Binder variants against archaeal SecB

The target is the preprotein translocase subunit SecB, from Archaea.

Its sequence: MPIKSFELVSMDAKRFAKLGERPPQLRVDHNTSVTSISALSEKDALVDFTFTVSYVGVGLIKIEGKVVWDGDAKAVASQWANKKELPPEVFNPILGAIFANCMPASVVVARDLGLPPPLPPPQIAMKKDTKMPKAKDQAKDHKSSMEVA

The starting minibinder: SNMSKEEYERRLAKVKKFIPIAEKFVQGGLDFMIKEIREDAKKKKSTERELQRAIERAKQQAKELLQVMKDYIVEMYLLN

Co-folded model of the target and the binder:
Amino acid sequence: MPIKSFELVSMDAKRFAKLGERPPQLRVDHNTSVTSISALSEKDALVDFTFTVSYVGVGLIKIEGKVVWDGDAKAVASQWANKKELPPEVFNPILGAIFANCMPASVVVARDLGLPPPLPPPQIAMKKDTKMPKAKDQAKDHKSSMEVA
Amino acid sequence: SNMSKEEYERRLAKVKKFIPIAEKFVQGGLDFMIKEIREDAKKKKSTERELQRAIERAKQQAKELLQVMKDYIVEMYLLN
Repeated sequence: MPIKSFELVSMDAKRFAKLGERPPQLRVDHNTSVTSISALSEKDALVDFTFTVSYVGVGLIKIEGKVVWDGDAKAVASQWANKKELPPEVFNPILGAIFANCMPASVVVARDLGLPPPLPPPQIAMKKDTKMPKAKDQAKDHKSSMEVA
Repeated sequence: SNMSKEEYERRLAKVKKFIPIAEKFVQGGLDFMIKEIREDAKKKKSTERELQRAIERAKQQAKELLQVMKDYIVEMYLLN
């Protein structure tokens, strides 16, 4: 696994509206953004990220953290500095680590705040990312959403 | 609980709707992680034993996430 370490740095969560006896029908959006990349060494890149679960109009879970990626750190940090790009071979493992670590944390926080389970988007969002041979800005963001009815 | 049979069945129907959604989400995430694990193992020329250990760790993480999600789906929609 090209991920050497994963660290949750902060978690901020709010419920804006009181839910009744049963949760209202909500749209739940997930978003992952890379906010910075720097080289710690020739082979260790430090990647700052933000992961959010948005219950539109009702609540928000925001997780910030750090990932150490094992690979050509100078090349990746330079590409980020110059083009704000993350190649799929860098971004995809980071998404996997965020999924594995941030989703369990989000479930716990949602339960504590009385928010609905942060149910994931449909498979369509994953297939869309696979079929886009395009510009690199999408590679640093992964957005998904699902209606919970 | 003093829930009517009709209310219980309505709540159970909601649980039955969301459990497969959680299962598909977790499986999709696991499949994604396994793909990345295999690609990294190829680049690093990992042994078959190292590869299988990494896959098993990912499977265990996915299993734990799914259990937490399923427990909360039941708690939120059936028991409350």

Every structure here is predicted, and every change in binding is a computational estimate rather than a measurement.

We begin with E36R, in the binder's first helix, where Glu36 rests against the target's Asn92 and Pro93. The variant ranks far lower than the start, which remains our working design. No reliable bound arrangement emerges, so we can only infer that a longer side chain of opposite charge fits this spot poorly.

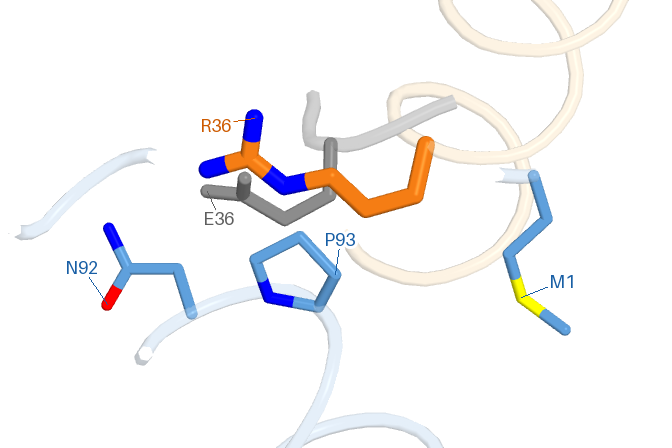
E36R beside the target's Met1, Asn92 and Pro93, with the old side chain gray, the new one orange and target residues blue. Each close-up shows one of several predicted models, with close polar atoms joined by dashes; some don't hold up in repeat predictions, and the text doesn't count them.

On the second helix, Q61F replaces a glutamine that only grazes the target's Ala100. We expect a weaker binder. The ring reaches the target's Phe99, Ala100 and Pro104, but contacts elsewhere disappear, including the salt bridge from binder Lys44 to target Asp70. The extra bulk may shift how the binder sits.

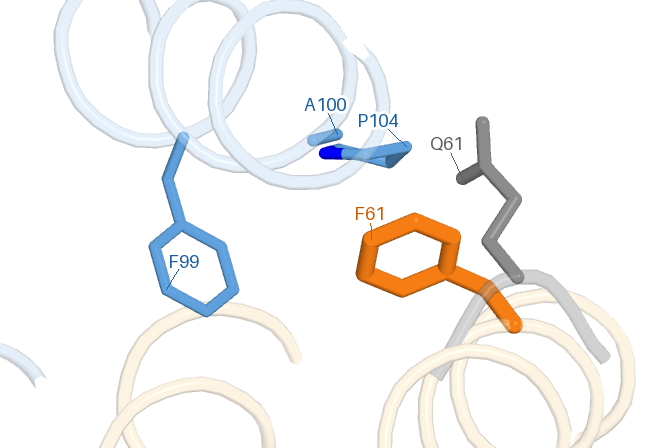
Q61F with the target's Phe99, Ala100 and Pro104.

Y72E changes a second-helix tyrosine that lies against the target's Val107, Ala110, Arg111 and Pro117 and hydrogen-bonds to the backbone of its Leu115. This ranks far lower, and the binder can no longer be placed with confidence. Even with an arginine nearby, glutamate probably cannot replace a ring covering so much nonpolar surface.

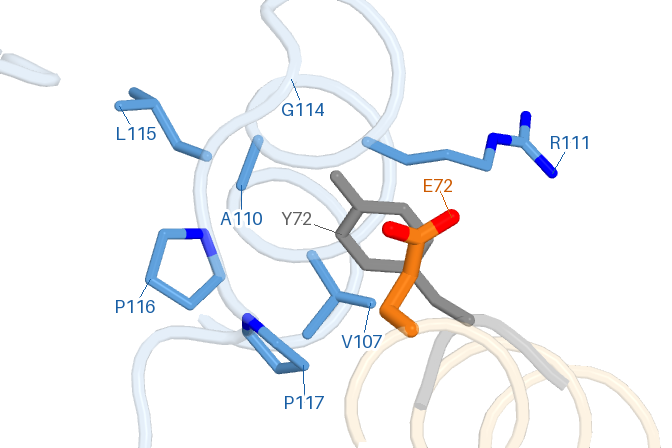
Y72E among the target's Val107, Ala110, Arg111, Leu115 and Pro117.

With Q61E we return to the binder glutamine that brushes the target's Ala100. The result is expected to be a much weaker binder. Glu61 makes no lasting contact with the target. Since the size hardly changes, the likely cost is a negative charge close to a hydrophobic surface.

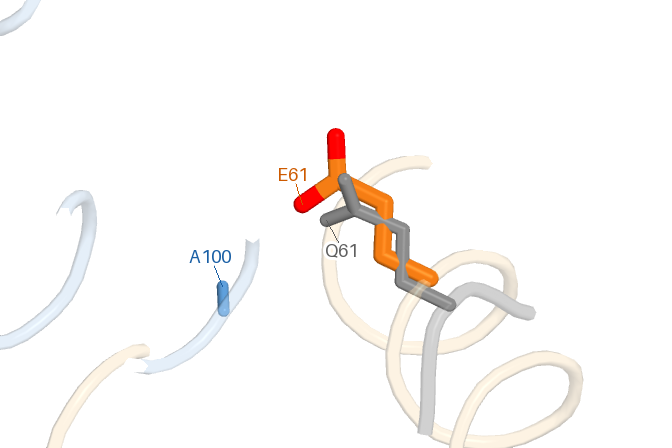
Q61E near the target's Ala100.

Now take M69F, in the second helix, where methionine touches the target's Val107 and Leu119. It ranks far higher and becomes the working design. Phe69 keeps both partners and adds the target's Met103, Pro117 and Pro118, while binder Ile21 gains contact with target Leu119. A broad, rigid ring seems to fill the hydrophobic space between the target's helix and loop more completely.

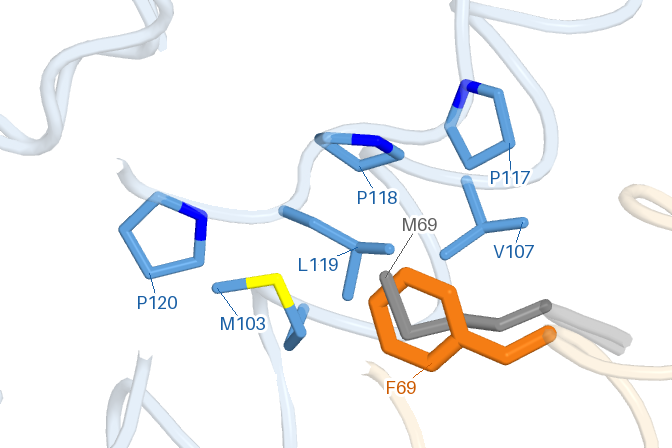
M69F amid the target's Met103, Val107 and Pro117 through Pro120.

F18K puts lysine in place of a first-helix phenylalanine that now just skims the target's Leu119. The ranking is essentially unchanged, and we keep Phe18. Lysine touches that leucine just as lightly, which suggests there is little packing here to lose.

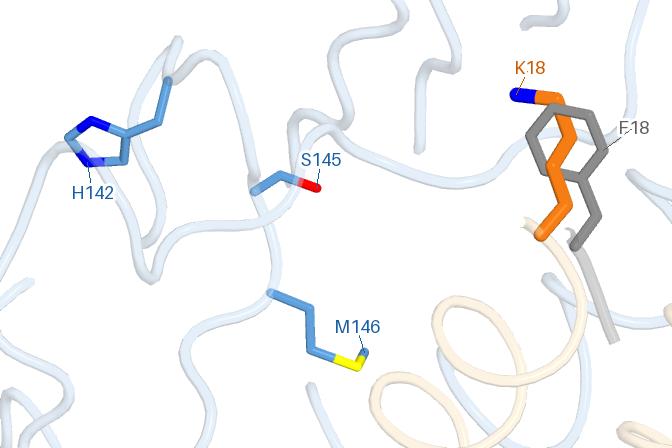
F18K with the target's His142, Ser145 and Met146.

Further along that helix, G29M adds a side chain where glycine scarcely meets the target's Phe99. This variant ranks lower. Met29 contacts the target's Phe99, Ala100 and Met132, but the binder's Met33 and Leu65 both lose their hold on that phenylalanine. The newcomer apparently displaces packing that its neighbors already supply.

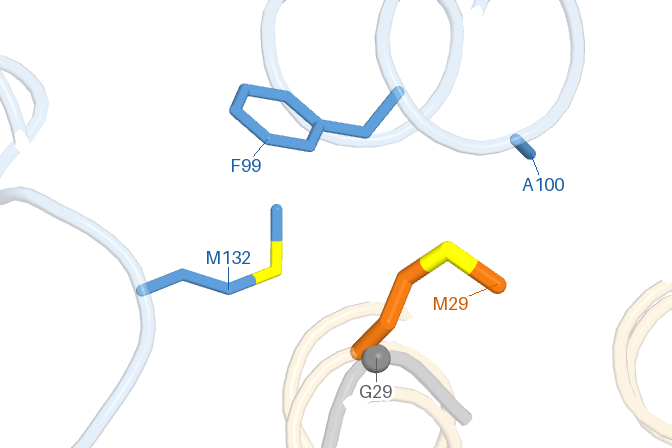
G29M beside the target's Phe99, Ala100 and Met132.

R10W edits an arginine early in the first helix that has no consistent target partner. It ranks about level with the working design and is not carried forward. The tryptophan lies against the target's Arg22, while binder Ile21 loses target Leu119, so gain and loss may cancel.

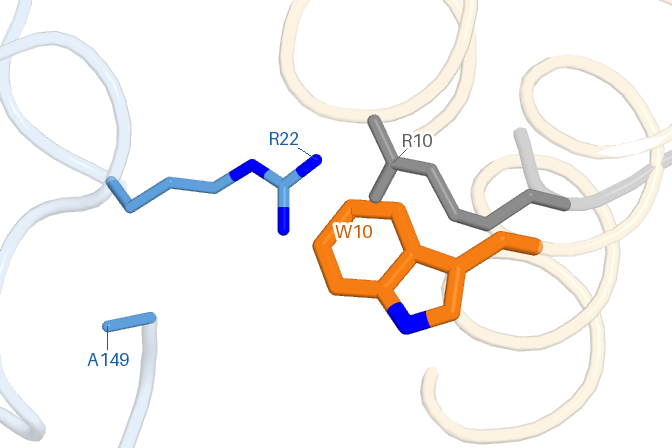
R10W with the target's Arg22 and Ala149.

In D40E, the old residue is a first-helix aspartate sitting against the target's Met1 and Pro2. The prediction is a weaker binder. Glu40 retains only the proline contact, and binder Met33 loses target Phe99. With the charge unchanged, the added length is the likely problem.

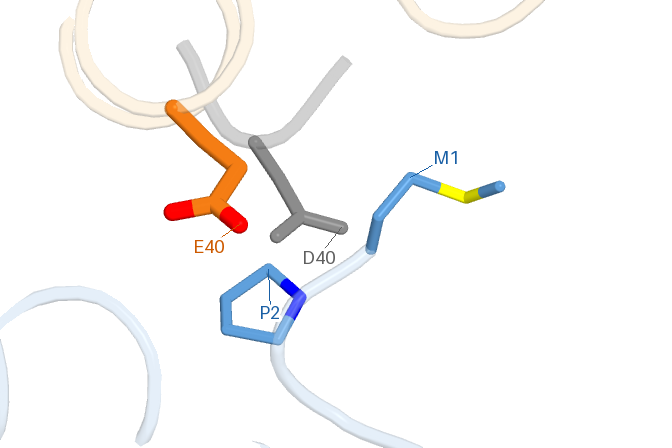
D40E next to the target's Met1 and Pro2.

Y77F removes the hydroxyl from a tyrosine near the end of the second helix, which leans on the target's Pro117. The variant ranks lower. Phenylalanine still meets the same proline, so the contacts do not explain the drop.

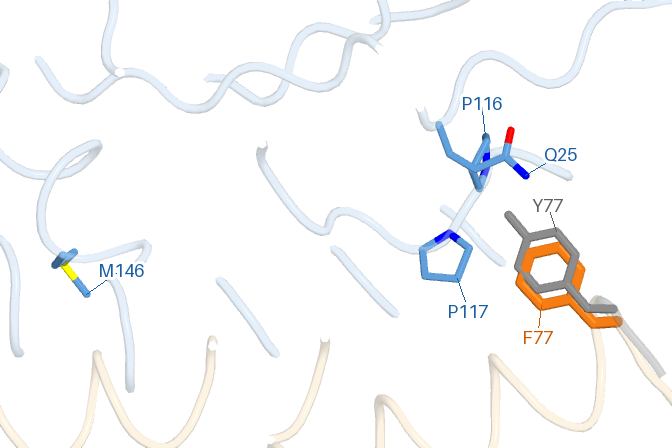
Y77F with the target's Gln25, Pro116, Pro117 and Met146.

Consider F69R, at the binder ring lodged among the target's Met103, Val107, Pro117, Pro118 and Leu119. Here we expect a far weaker binder, and no trustworthy complex is predicted. Burying a charge among these nonpolar side chains would presumably cost arginine its water without offering a partner in return.

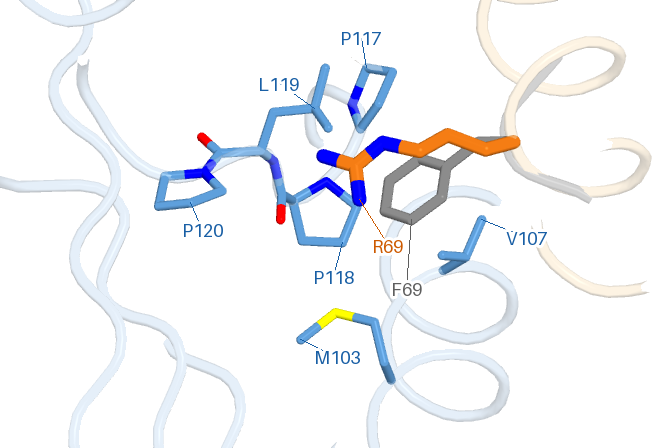
F69R laid onto the working design's pose, with the target's Met103, Val107 and Pro117 through Pro120.

One position earlier, V68L lengthens a binder valine that touches the target's Val107. This ranks higher, so the working design now carries M69F+V68L. Leu68 spans the target's Pro104 and Val107, although binder Tyr72 gives up its contact with that valine. The longer reach probably covers more of the target's hydrophobic helix face.

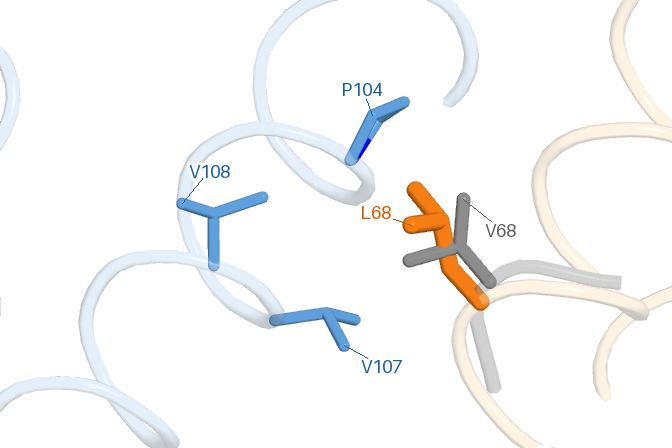
V68L against the target's Pro104, Val107 and Val108.

With Leu68 in place, F69M restores methionine where the binder's ring contacts the target's Met103, Val107 and Pro117 through Leu119. The variant is expected to be a weaker binder. Met69 reaches only the target's Val107 and Leu119, and the binder's Tyr72 and Met76 lose some packing against the target's loop. Phe69 stays, and again its fuller fit is the likely reason.

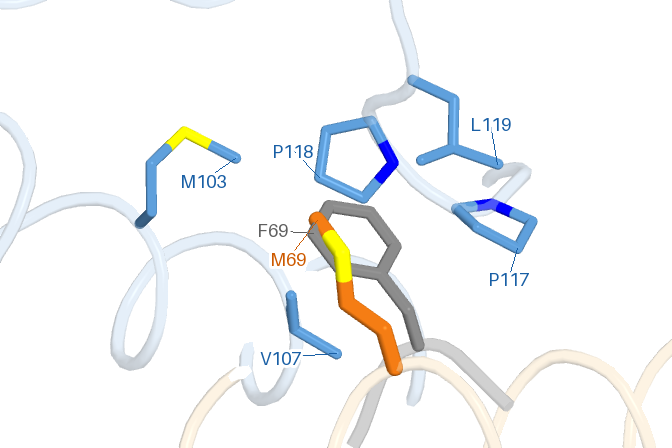
F69M among the target's Met103, Val107, Pro117, Pro118 and Leu119.

Back on the first helix, A22E replaces an alanine tucked against the target's Leu119. It ranks far lower. Glu22 still touches that leucine, but the surrounding contacts rearrange: some appear, while binder Phe25 loses target Leu119 and binder Phe69 loses target Pro117. A larger, charged group seems to unsettle this hydrophobic cluster.

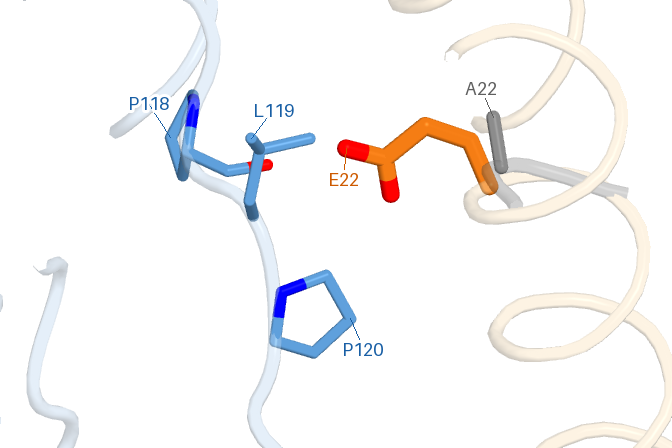
A22E beside the target's Pro118, Leu119 and Pro120.

F18Y adds a hydroxyl to binder Phe18, which in the current working design rests on the target's Gln25. Predicted binding stays about the same, and the edit is set aside. Tyr18 only brushes the target's Leu119, Val148 and Ala149. As with lysine, this position appears to matter little.

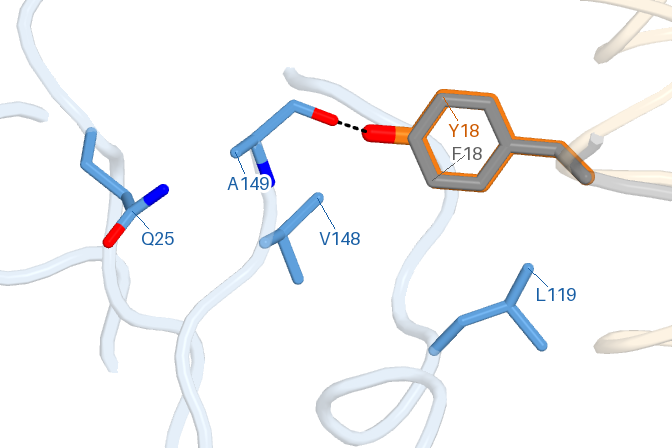
F18Y with the target's Gln25, Leu119, Val148 and Ala149.

I37T brings a smaller, more polar residue to a first-helix position where isoleucine hardly reaches the target's Met1. The two designs rank alike, so Ile37 remains. Threonine makes the same glancing contact, probably too slight for the chemistry to count.

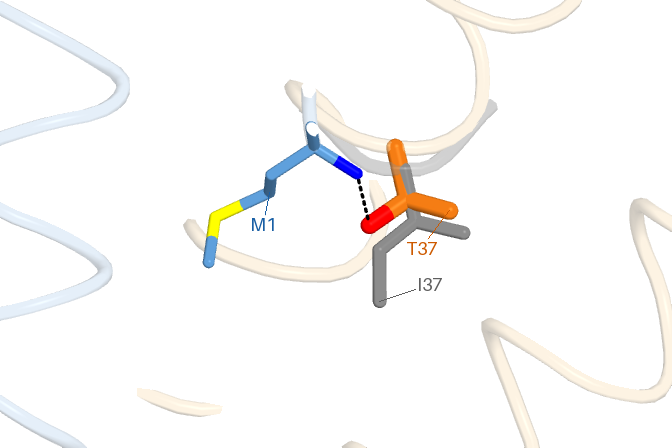
I37T near the target's Met1.

G28S changes a first-helix glycine that has no stable contact with the target. The ranking holds roughly steady, and we retain glycine. Ser28 forms a hydrogen bond to the backbone of the target's Met126, but such a bond may do little more than replace one to water.

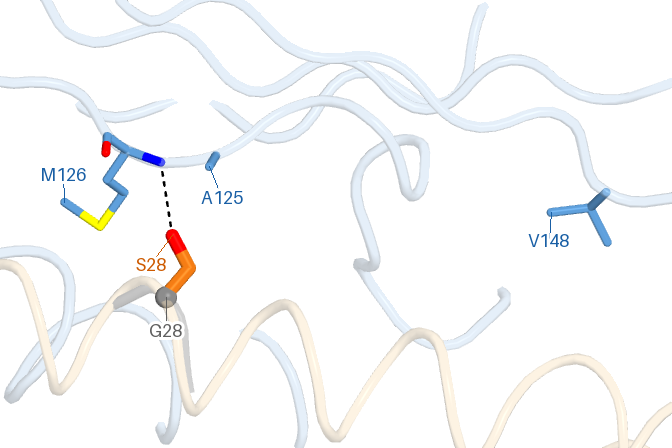
G28S with the target's Ala125, Met126 and Val148.

The best design overall is therefore M69F+V68L. It ranks far higher than the start, and its interface is predicted with confidence.

Its sequence: SNMSKEEYERRLAKVKKFIPIAEKFVQGGLDFMIKEIREDAKKKKSTERELQRAIERAKQQAKELLQLFKDYIVEMYLLN

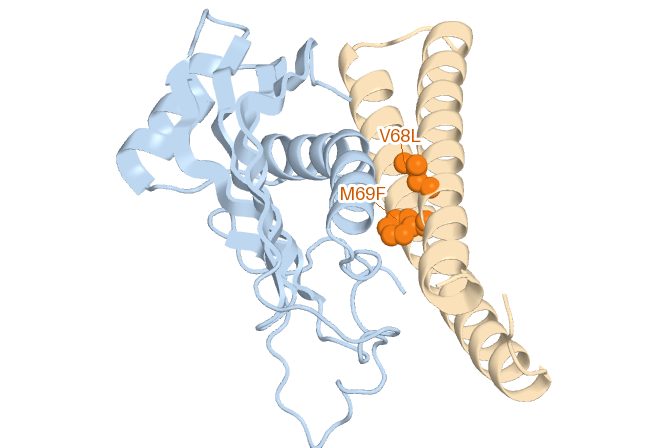
The whole final complex, with the target pale blue, the binder pale orange and the side chains from M69F+V68L as orange spheres.

So what does this target want from a binder? The predictions favor hydrophobic coverage of its helix from Phe99 to Arg111 and its loop from Leu115 to Pro120. On the binder's second helix, that means phenylalanine at 69 to bridge the two, leucine at 68 to reach along the target's helix, and tyrosine at 72 to combine packing with a backbone hydrogen bond. Tyrosine is also preferred to phenylalanine at 77. The binder's Phe25, Phe32, Met33 and Leu65 add further nonpolar contacts, though no variant tests them.

On the binder's first helix, the predictions favor small residues at 22 and 29, glutamate at 36 and aspartate at 40, while 10, 18, 28 and 37 are indifferent to the edits tried. They argue against putting charge at 22, 61, 69 or 72, reversing it at 36, or adding bulk at 29 or 61, where new contacts come at the expense of existing ones.